# Side-chain substitutions in a minibinder against a PD-(D/E)XK nuclease superfamily protein

A binder to this site must cover exposed aliphatic and aromatic side chains while accommodating the arginines, amides and histidines among them. The target is a PD-(D/E)XK nuclease superfamily protein from Actinomycetes, possibly a single domain of it.

Target sequence: MTADPRSFVRPDGTFDLPKMISEFTEFWMEHGEFLTSRDYYHEAAPQLVLMGFLQRVVNGGGYVDREYGVGTGRTDLLIRWPHTAEDGTRRLQREALELKVWREGRADPLRAGLGQLDRYLDRLGLATGVLVIFDQRPNAEDIVERTVITTATSPAGRTVTLVRA

Starting binder: SYKKEIMEFLNVDEDDFDGVTEDEEEQAIKILKIYKKVSKVLLEDDKDKEKYKEYVQDYIKEYLKEAREKNQ

The 72-residue binder meets the target through helix 2, helix 3 and their connecting loop. All structures and effects described here come from computational prediction, not measurement. Each candidate adds three binder substitutions to the working design, the best so far, so individual contributions can only be inferred.

## Val41Met, Tyr55Ile and Tyr63Trp

On helix 2, Val41 contacts target Phe27 and Leu35. On helix 3, Tyr55 lies against target Met51 and Arg66, while Tyr63 grazes target His42 and Val70. Predicted binding is stronger, and this candidate becomes the working design.

Met41 additionally reaches target His31 and Phe34, Ile55 adds a backbone hydrogen bond to target Tyr68 as binder Tyr59 loses one, and Trp63 rests against target His42 and Val70. Fuller nonpolar packing probably contributes.

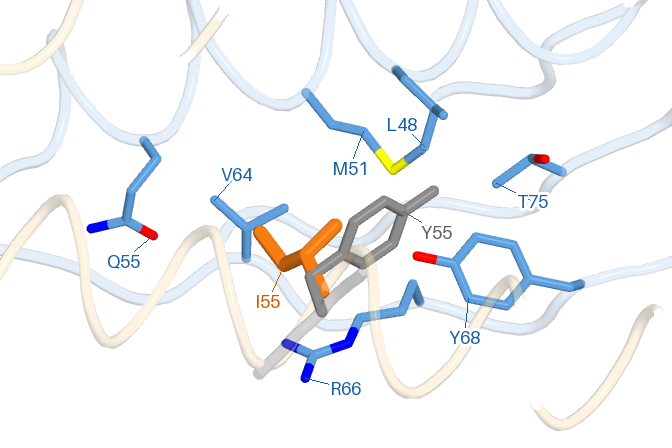
Tyr55Ile near target Met51, Arg66 and Tyr68, with the old side chain gray, the new one orange and target residues blue. Each close-up shows one of several predicted models, with close polar atoms joined by dashes; a bond that most other predictions lack is treated as absent in the text.

## Val56Leu, Asp58Gln and Glu66Tyr

Along helix 3, Val56 skims target Leu48, Asp58 forms a salt bridge with target Arg66, and Glu66 touches target Val70. The calculation strongly disfavors this candidate. Leu56 packs closer and Tyr66 adds target Gly71, but neutral Gln58 cannot keep the salt bridge, a likely cost.

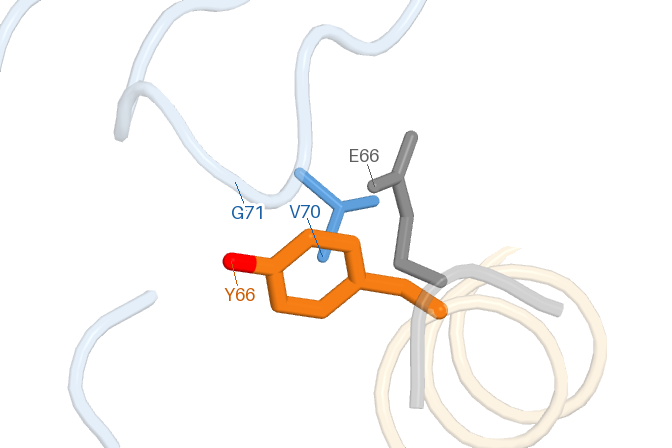
Glu66Tyr beside target Val70 and Gly71.

## Met41Arg, Ile55Thr and Glu62Gln

Met41 sits among the target's aromatic rings, while Ile55 and Glu62 both engage target Tyr68. A much weaker binder is expected. Arg41 hydrogen-bonds to target His31 but leaves Phe27, Thr55 loses the backbone bond, and Gln62 shifts to target Val70. Polar groups may suit the greasy surroundings of binder positions 41 and 55 poorly.

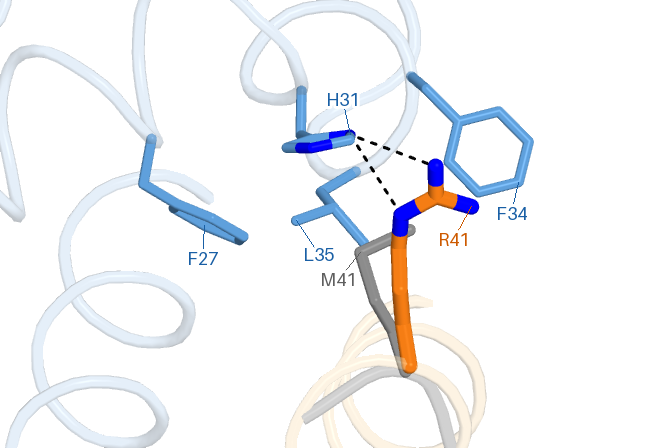
Met41Arg among target Phe27, His31, Phe34 and Leu35.

## Leu42His, Asp45Gly and Tyr59Val

Leu42, on helix 2, contacts target Phe27, Gly52 and Phe53; loop residue Asp45 hydrogen-bonds to target Asn59; Tyr59 spans target Ala44, Leu48, Tyr68 and Val70. The substitutions are predicted to destabilize the complex severely. His42 leaves target Phe27, Gly45 disengages, and Val59 retains only target Val70, suggesting lost packing on both helices.

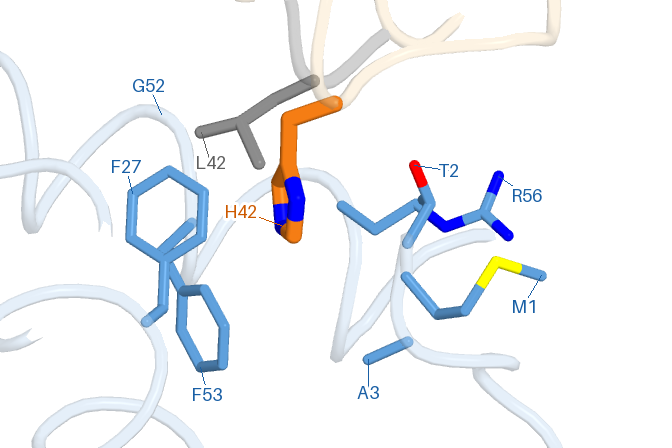
Leu42His near target Phe27, Phe53 and Arg56.

## Met41Ile, Asp45Lys and Glu66Trp

Met41 covers the aromatic patch, Asp45 bonds to target Asn59, and Glu66 meets target Val70. Predicted binding is essentially unchanged, and the working design stays. Ile41 keeps only target Phe34, Lys45 touches target Asn59 without bonding, and Trp66 adds target Gly71. Gains and losses may cancel.

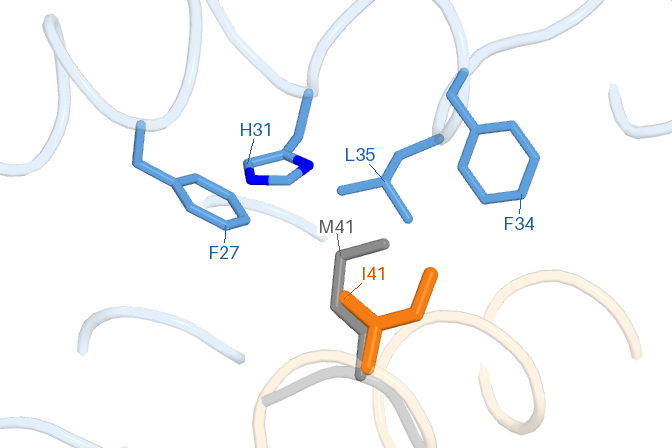
Met41Ile facing target Phe27, His31, Phe34 and Leu35.

## Asp45Tyr, Asp48Tyr and Asp58Gln

Asp45 and Asp48 hydrogen-bond to target Asn59, Asp48 also to target Gln55, and Asp58 pairs with target Arg66. Predicted binding is far weaker. Tyr48 lies against target Asn59 and Gly60, but none of the replacements keeps those polar bonds. Short carboxylates appear better matched to this edge.

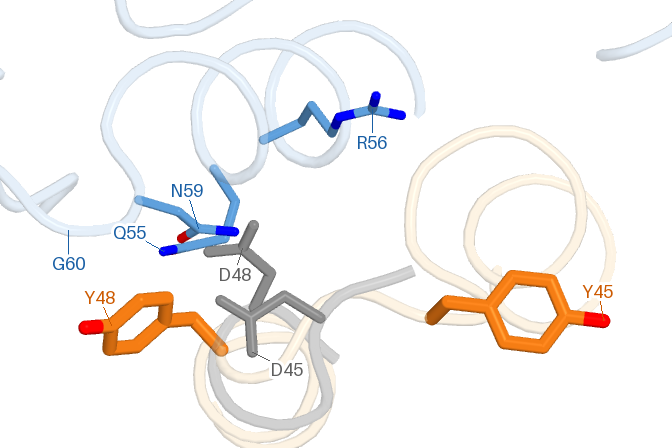
Asp48Tyr and Asp45Tyr near target Gln55, Asn59 and Gly60.

## Ile34Leu, Asp48Glu and Ile55Tyr

Ile34, on helix 2, touches target His42, Ala45 and Leu48; Asp48 bonds to both target amides; Ile55 adjoins target Met51. These substitutions are predicted to impair binding.

Leu34 spreads onto target Leu35, Tyr40 and Val49. Glu48 trades its hydrogen bonds for a salt bridge with target Arg56, Tyr55 loses the backbone bond, and binder Asp58 loses its salt bridge. The polar losses may outweigh the added packing.

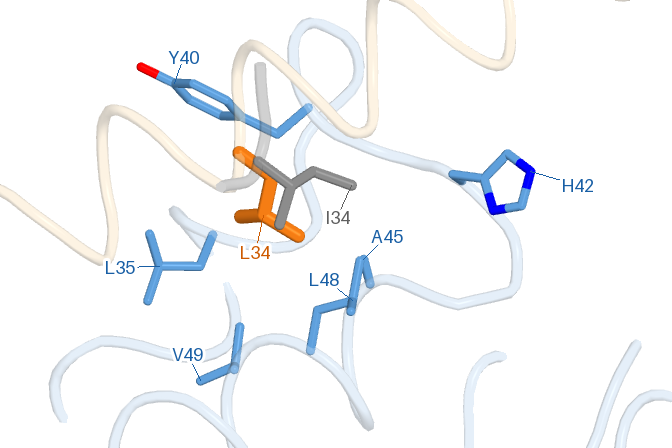
Ile34Leu amid target Leu35, Tyr40, Ala45 and Leu48.

## Lys37Met, Lys47Tyr and Ile55Val

Lys37 hydrogen-bonds to the backbone of target Phe34, Lys47 has no regular partner, and Ile55 contacts target Met51, Arg66 and Tyr68. The calculation shows no clear preference, so nothing is carried forward. Met37 loses the hydrogen bond and Tyr47 reaches target Asn59 and Gly60. Val55 preserves isoleucine's contacts, perhaps because it is also β-branched.

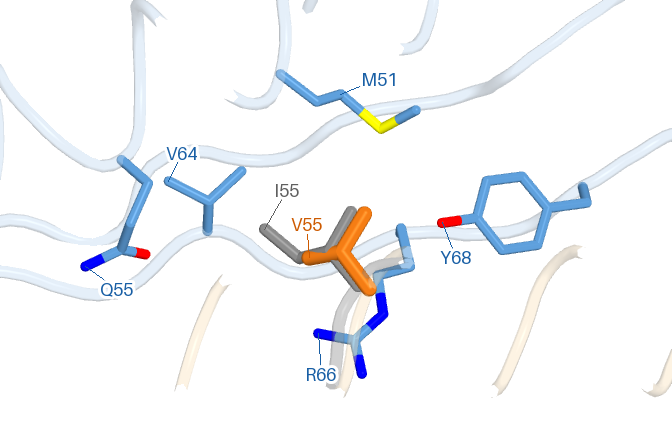
Ile55Val beside target Met51, Arg66 and Tyr68.

## Asp48Glu, Asp58Asn and Trp63Tyr

Asp48 engages target Gln55 and Asn59, Asp58 target Arg66, and Trp63 target His42 and Val70. This candidate is expected to be a far weaker binder. Glu48 forfeits the hydrogen bonds, Asn58 the salt bridge, and Tyr63 most of the ring packing. Any of these losses could contribute.

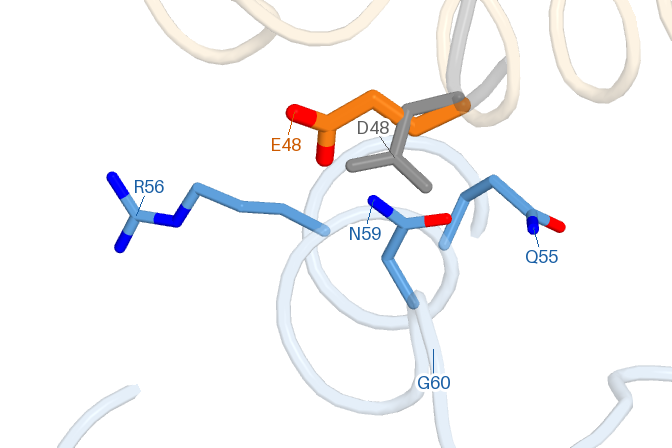
Asp48Glu near target Gln55, Arg56 and Asn59.

## Leu42Met, Ile55Phe and Val56Ala

Leu42 and Ile55 make backbone hydrogen bonds to target Arg56 and Tyr68, respectively, while Val56 brushes target Leu48. Predicted binding weakens. Met42 and Phe55 retain their packing partners but lose those bonds, and Ala56 falls out of contact. The altered shapes may seat the helices differently.

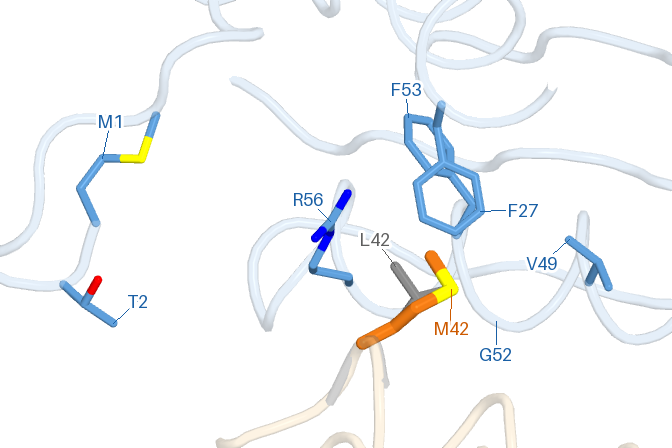
Leu42Met against target Phe27, Gly52 and Phe53.

## Glu44Arg, Asp58Trp and Tyr59Phe

Loop residue Glu44 scarcely reaches target Arg56, Asp58 pairs with target Arg66, and Tyr59 extends to target Tyr68 and Val70. The combination is predicted to impair binding greatly. Arg44 brings positive charge near target Arg56, Trp58 replaces the salt bridge with packing, and Phe59 shifts toward target Met51. Poorer charge matching is a plausible cause.

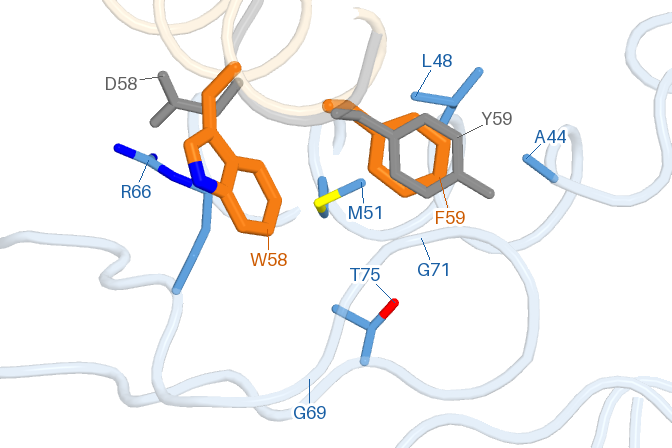
Tyr59Phe and Asp58Trp with target Ala44, Leu48, Met51 and Arg66.

## Ile34Leu, Lys49Arg and Trp63Phe

Ile34 contacts target His42, Ala45 and Leu48, Lys49 makes no lasting contact, and Trp63 covers target His42 and Val70. The substitutions are predicted to stabilize the complex and enter the working design.

Leu34 exchanges target His42 for Leu35, Tyr40 and Val49, Phe63 keeps tryptophan's partners, and Arg49 stays unengaged. Binder Gln27 and Tyr59 gain hydrogen bonds to target His42, which may explain the benefit along with broader packing. Ile34Leu also appears in an earlier, disfavored candidate, so the accompanying substitutions matter.

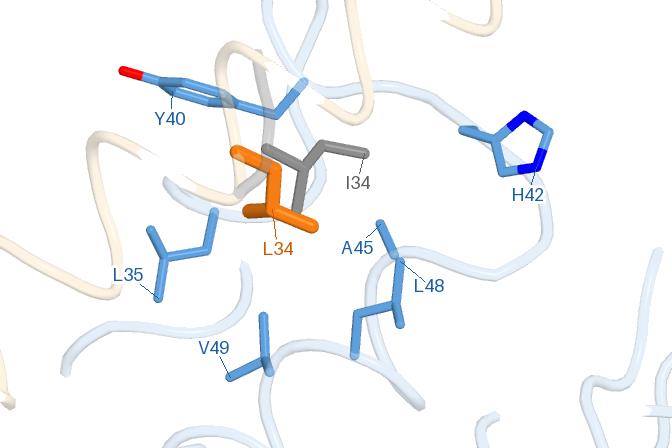
Ile34Leu with target Leu35, Tyr40, His42 and Val49.

## Leu42Tyr, Glu54Val and Ile55Leu

Leu42 rests on target Phe27 and Phe53, Glu54 skims target Arg66, and Ile55 engages target Met51, Arg66 and Tyr68. Predicted binding is much weaker. Tyr42 adds target Arg56, Val54 disengages, and Leu55 trades target Arg66 and Tyr68 for Val64. Branching at binder position 55 may matter, as may bulk at 42.

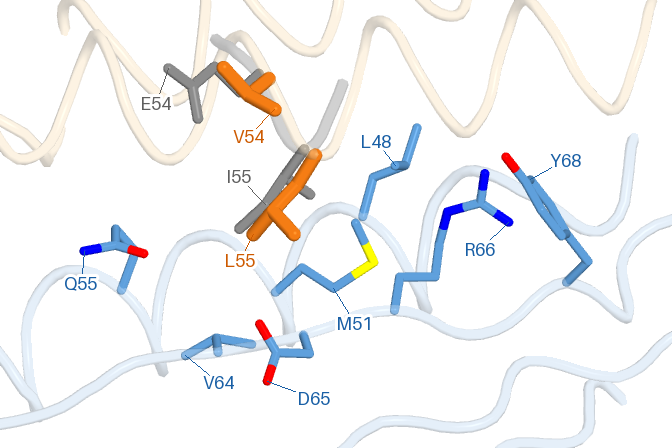
Ile55Leu and Glu54Val near target Met51, Val64 and Arg66.

## Ile55Tyr, Asp58Asn and Ala67Val

Ile55 and Asp58 both meet the target strand carrying Arg66 and Tyr68, while Ala67 lacks a partner. The calculation disfavors this candidate. Tyr55 hydrogen-bonds to target Gln47 but loses the backbone bond, and Val67 remains free. Binder Glu62 takes over the salt bridge that Asn58 cannot make, apparently without compensating fully.

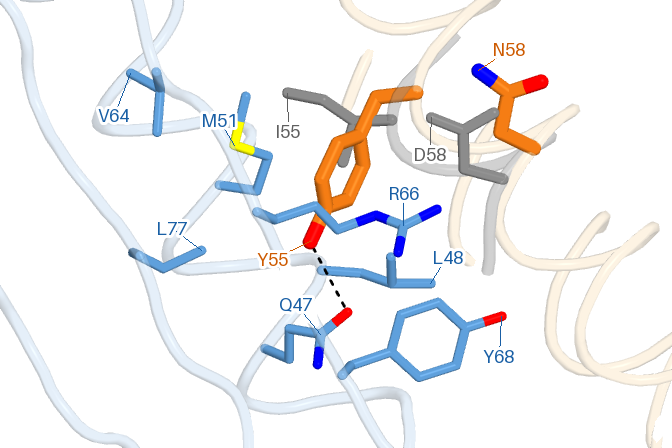
Ile55Tyr and Asp58Asn beside target Gln47, Arg66 and Tyr68.

## Leu34Ile, Glu44Leu and Glu66Met

Leu34 covers the patch around target Ala45, Glu44 is unengaged, and Glu66 touches target Val70. Expected binding is about the same, and the working design is retained. Ile34 keeps only target Ala45 and Leu48, while Leu44 gains target Arg56 and Met66 target Gly71. Either these additions compensate, or leucine itself offers little advantage at position 34.

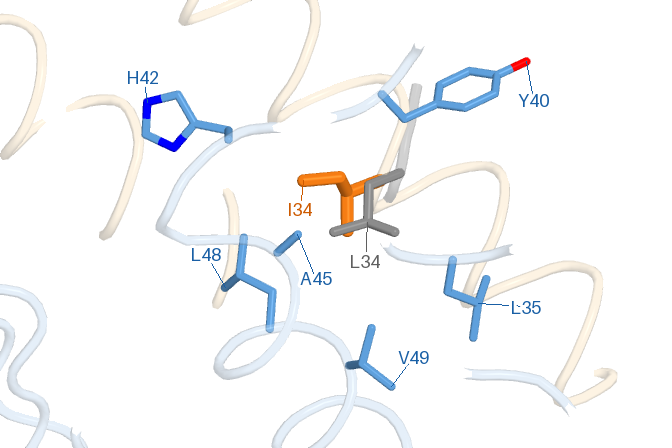
Leu34Ile among target Leu35, Tyr40, Ala45 and Leu48.

## Asp48Glu, Tyr59Leu and Glu66Leu

Asp48 bonds to target Gln55 and Asn59, Tyr59 bonds to target His42 amid broad packing, and Glu66 contacts target Val70. Marked destabilization of the complex is predicted. Glu48 swaps target Gln55 for Arg56, Leu59 keeps only target Leu48 and Val70, and Leu66 nearly loses contact. Leucine probably cannot replace tyrosine's ring and hydroxyl.

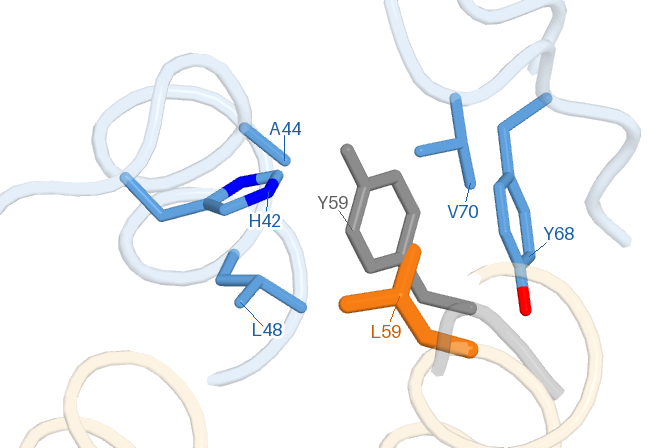
Tyr59Leu near target His42, Leu48, Tyr68 and Val70.

## Lys33Ile, Lys37Tyr and Glu54Tyr

On helix 2, both lysines lie against target Tyr40, and Lys37 also meets target Phe34; Glu54 grazes target Arg66. This candidate is heavily disfavored by the calculation. Ile33 and Tyr54 make no lasting contact, and Tyr37 exchanges target Tyr40 for Leu35. Reduced cover of that target ring may contribute, though the contacts do not clearly explain so large an effect.

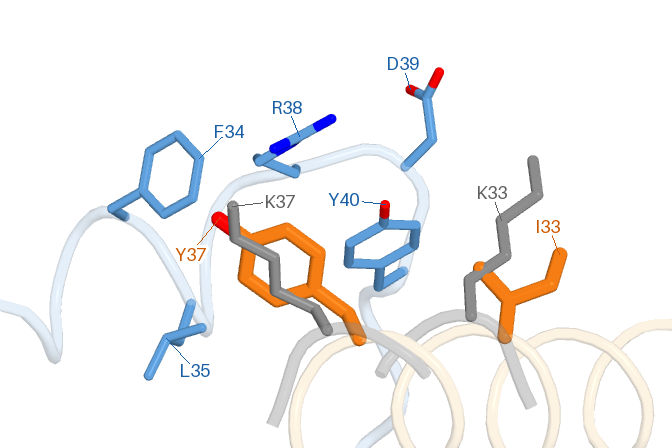
Lys37Tyr and Lys33Ile beside target Phe34, Leu35 and Tyr40.

## The final design and the site's preferences

The best design carries Ile34Leu, Val41Met, Lys49Arg, Tyr55Ile and Tyr63Phe, and is expected to be a much stronger binder than the starting design.

Final sequence: SYKKEIMEFLNVDEDDFDGVTEDEEEQAIKILKLYKKVSKMLLEDDKDREKYKEIVQDYIKEFLKEAREKNQ

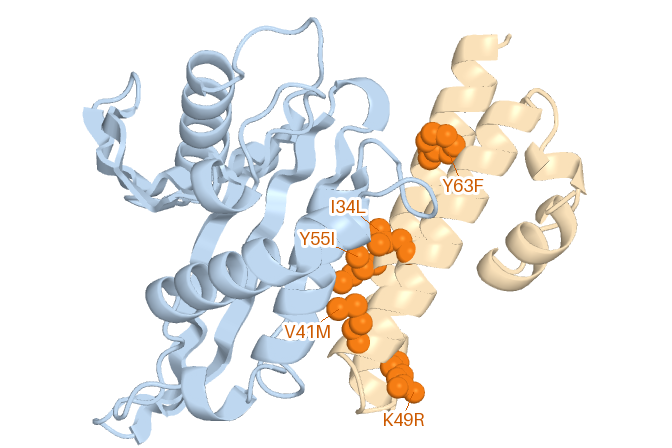
The final complex, with the target pale blue, the binder pale orange and side chains that differ from the start as orange spheres.

On binder helix 2, the predictions favor nonpolar side chains: leucine or isoleucine at 34, with Met41 and Leu42 against the target's phenylalanines. On helix 3, they favor isoleucine or valine at 55 beside target Met51, then Tyr59 and phenylalanine or tryptophan at 63 against target His42 and Val70. Around this core, they favor binder Asp48 at target Gln55 and Asn59, and binder Asp58 at target Arg66.

Every candidate replacing binder Leu42, Asp48, Asp58 or Tyr59 is disfavored, even when the replacement is conservative, although none is changed alone. With the same caveat, the predictions argue against arginine at binder positions 41 and 44, against threonine, leucine or aromatic rings at 55, and against removing both lysines beside target Tyr40.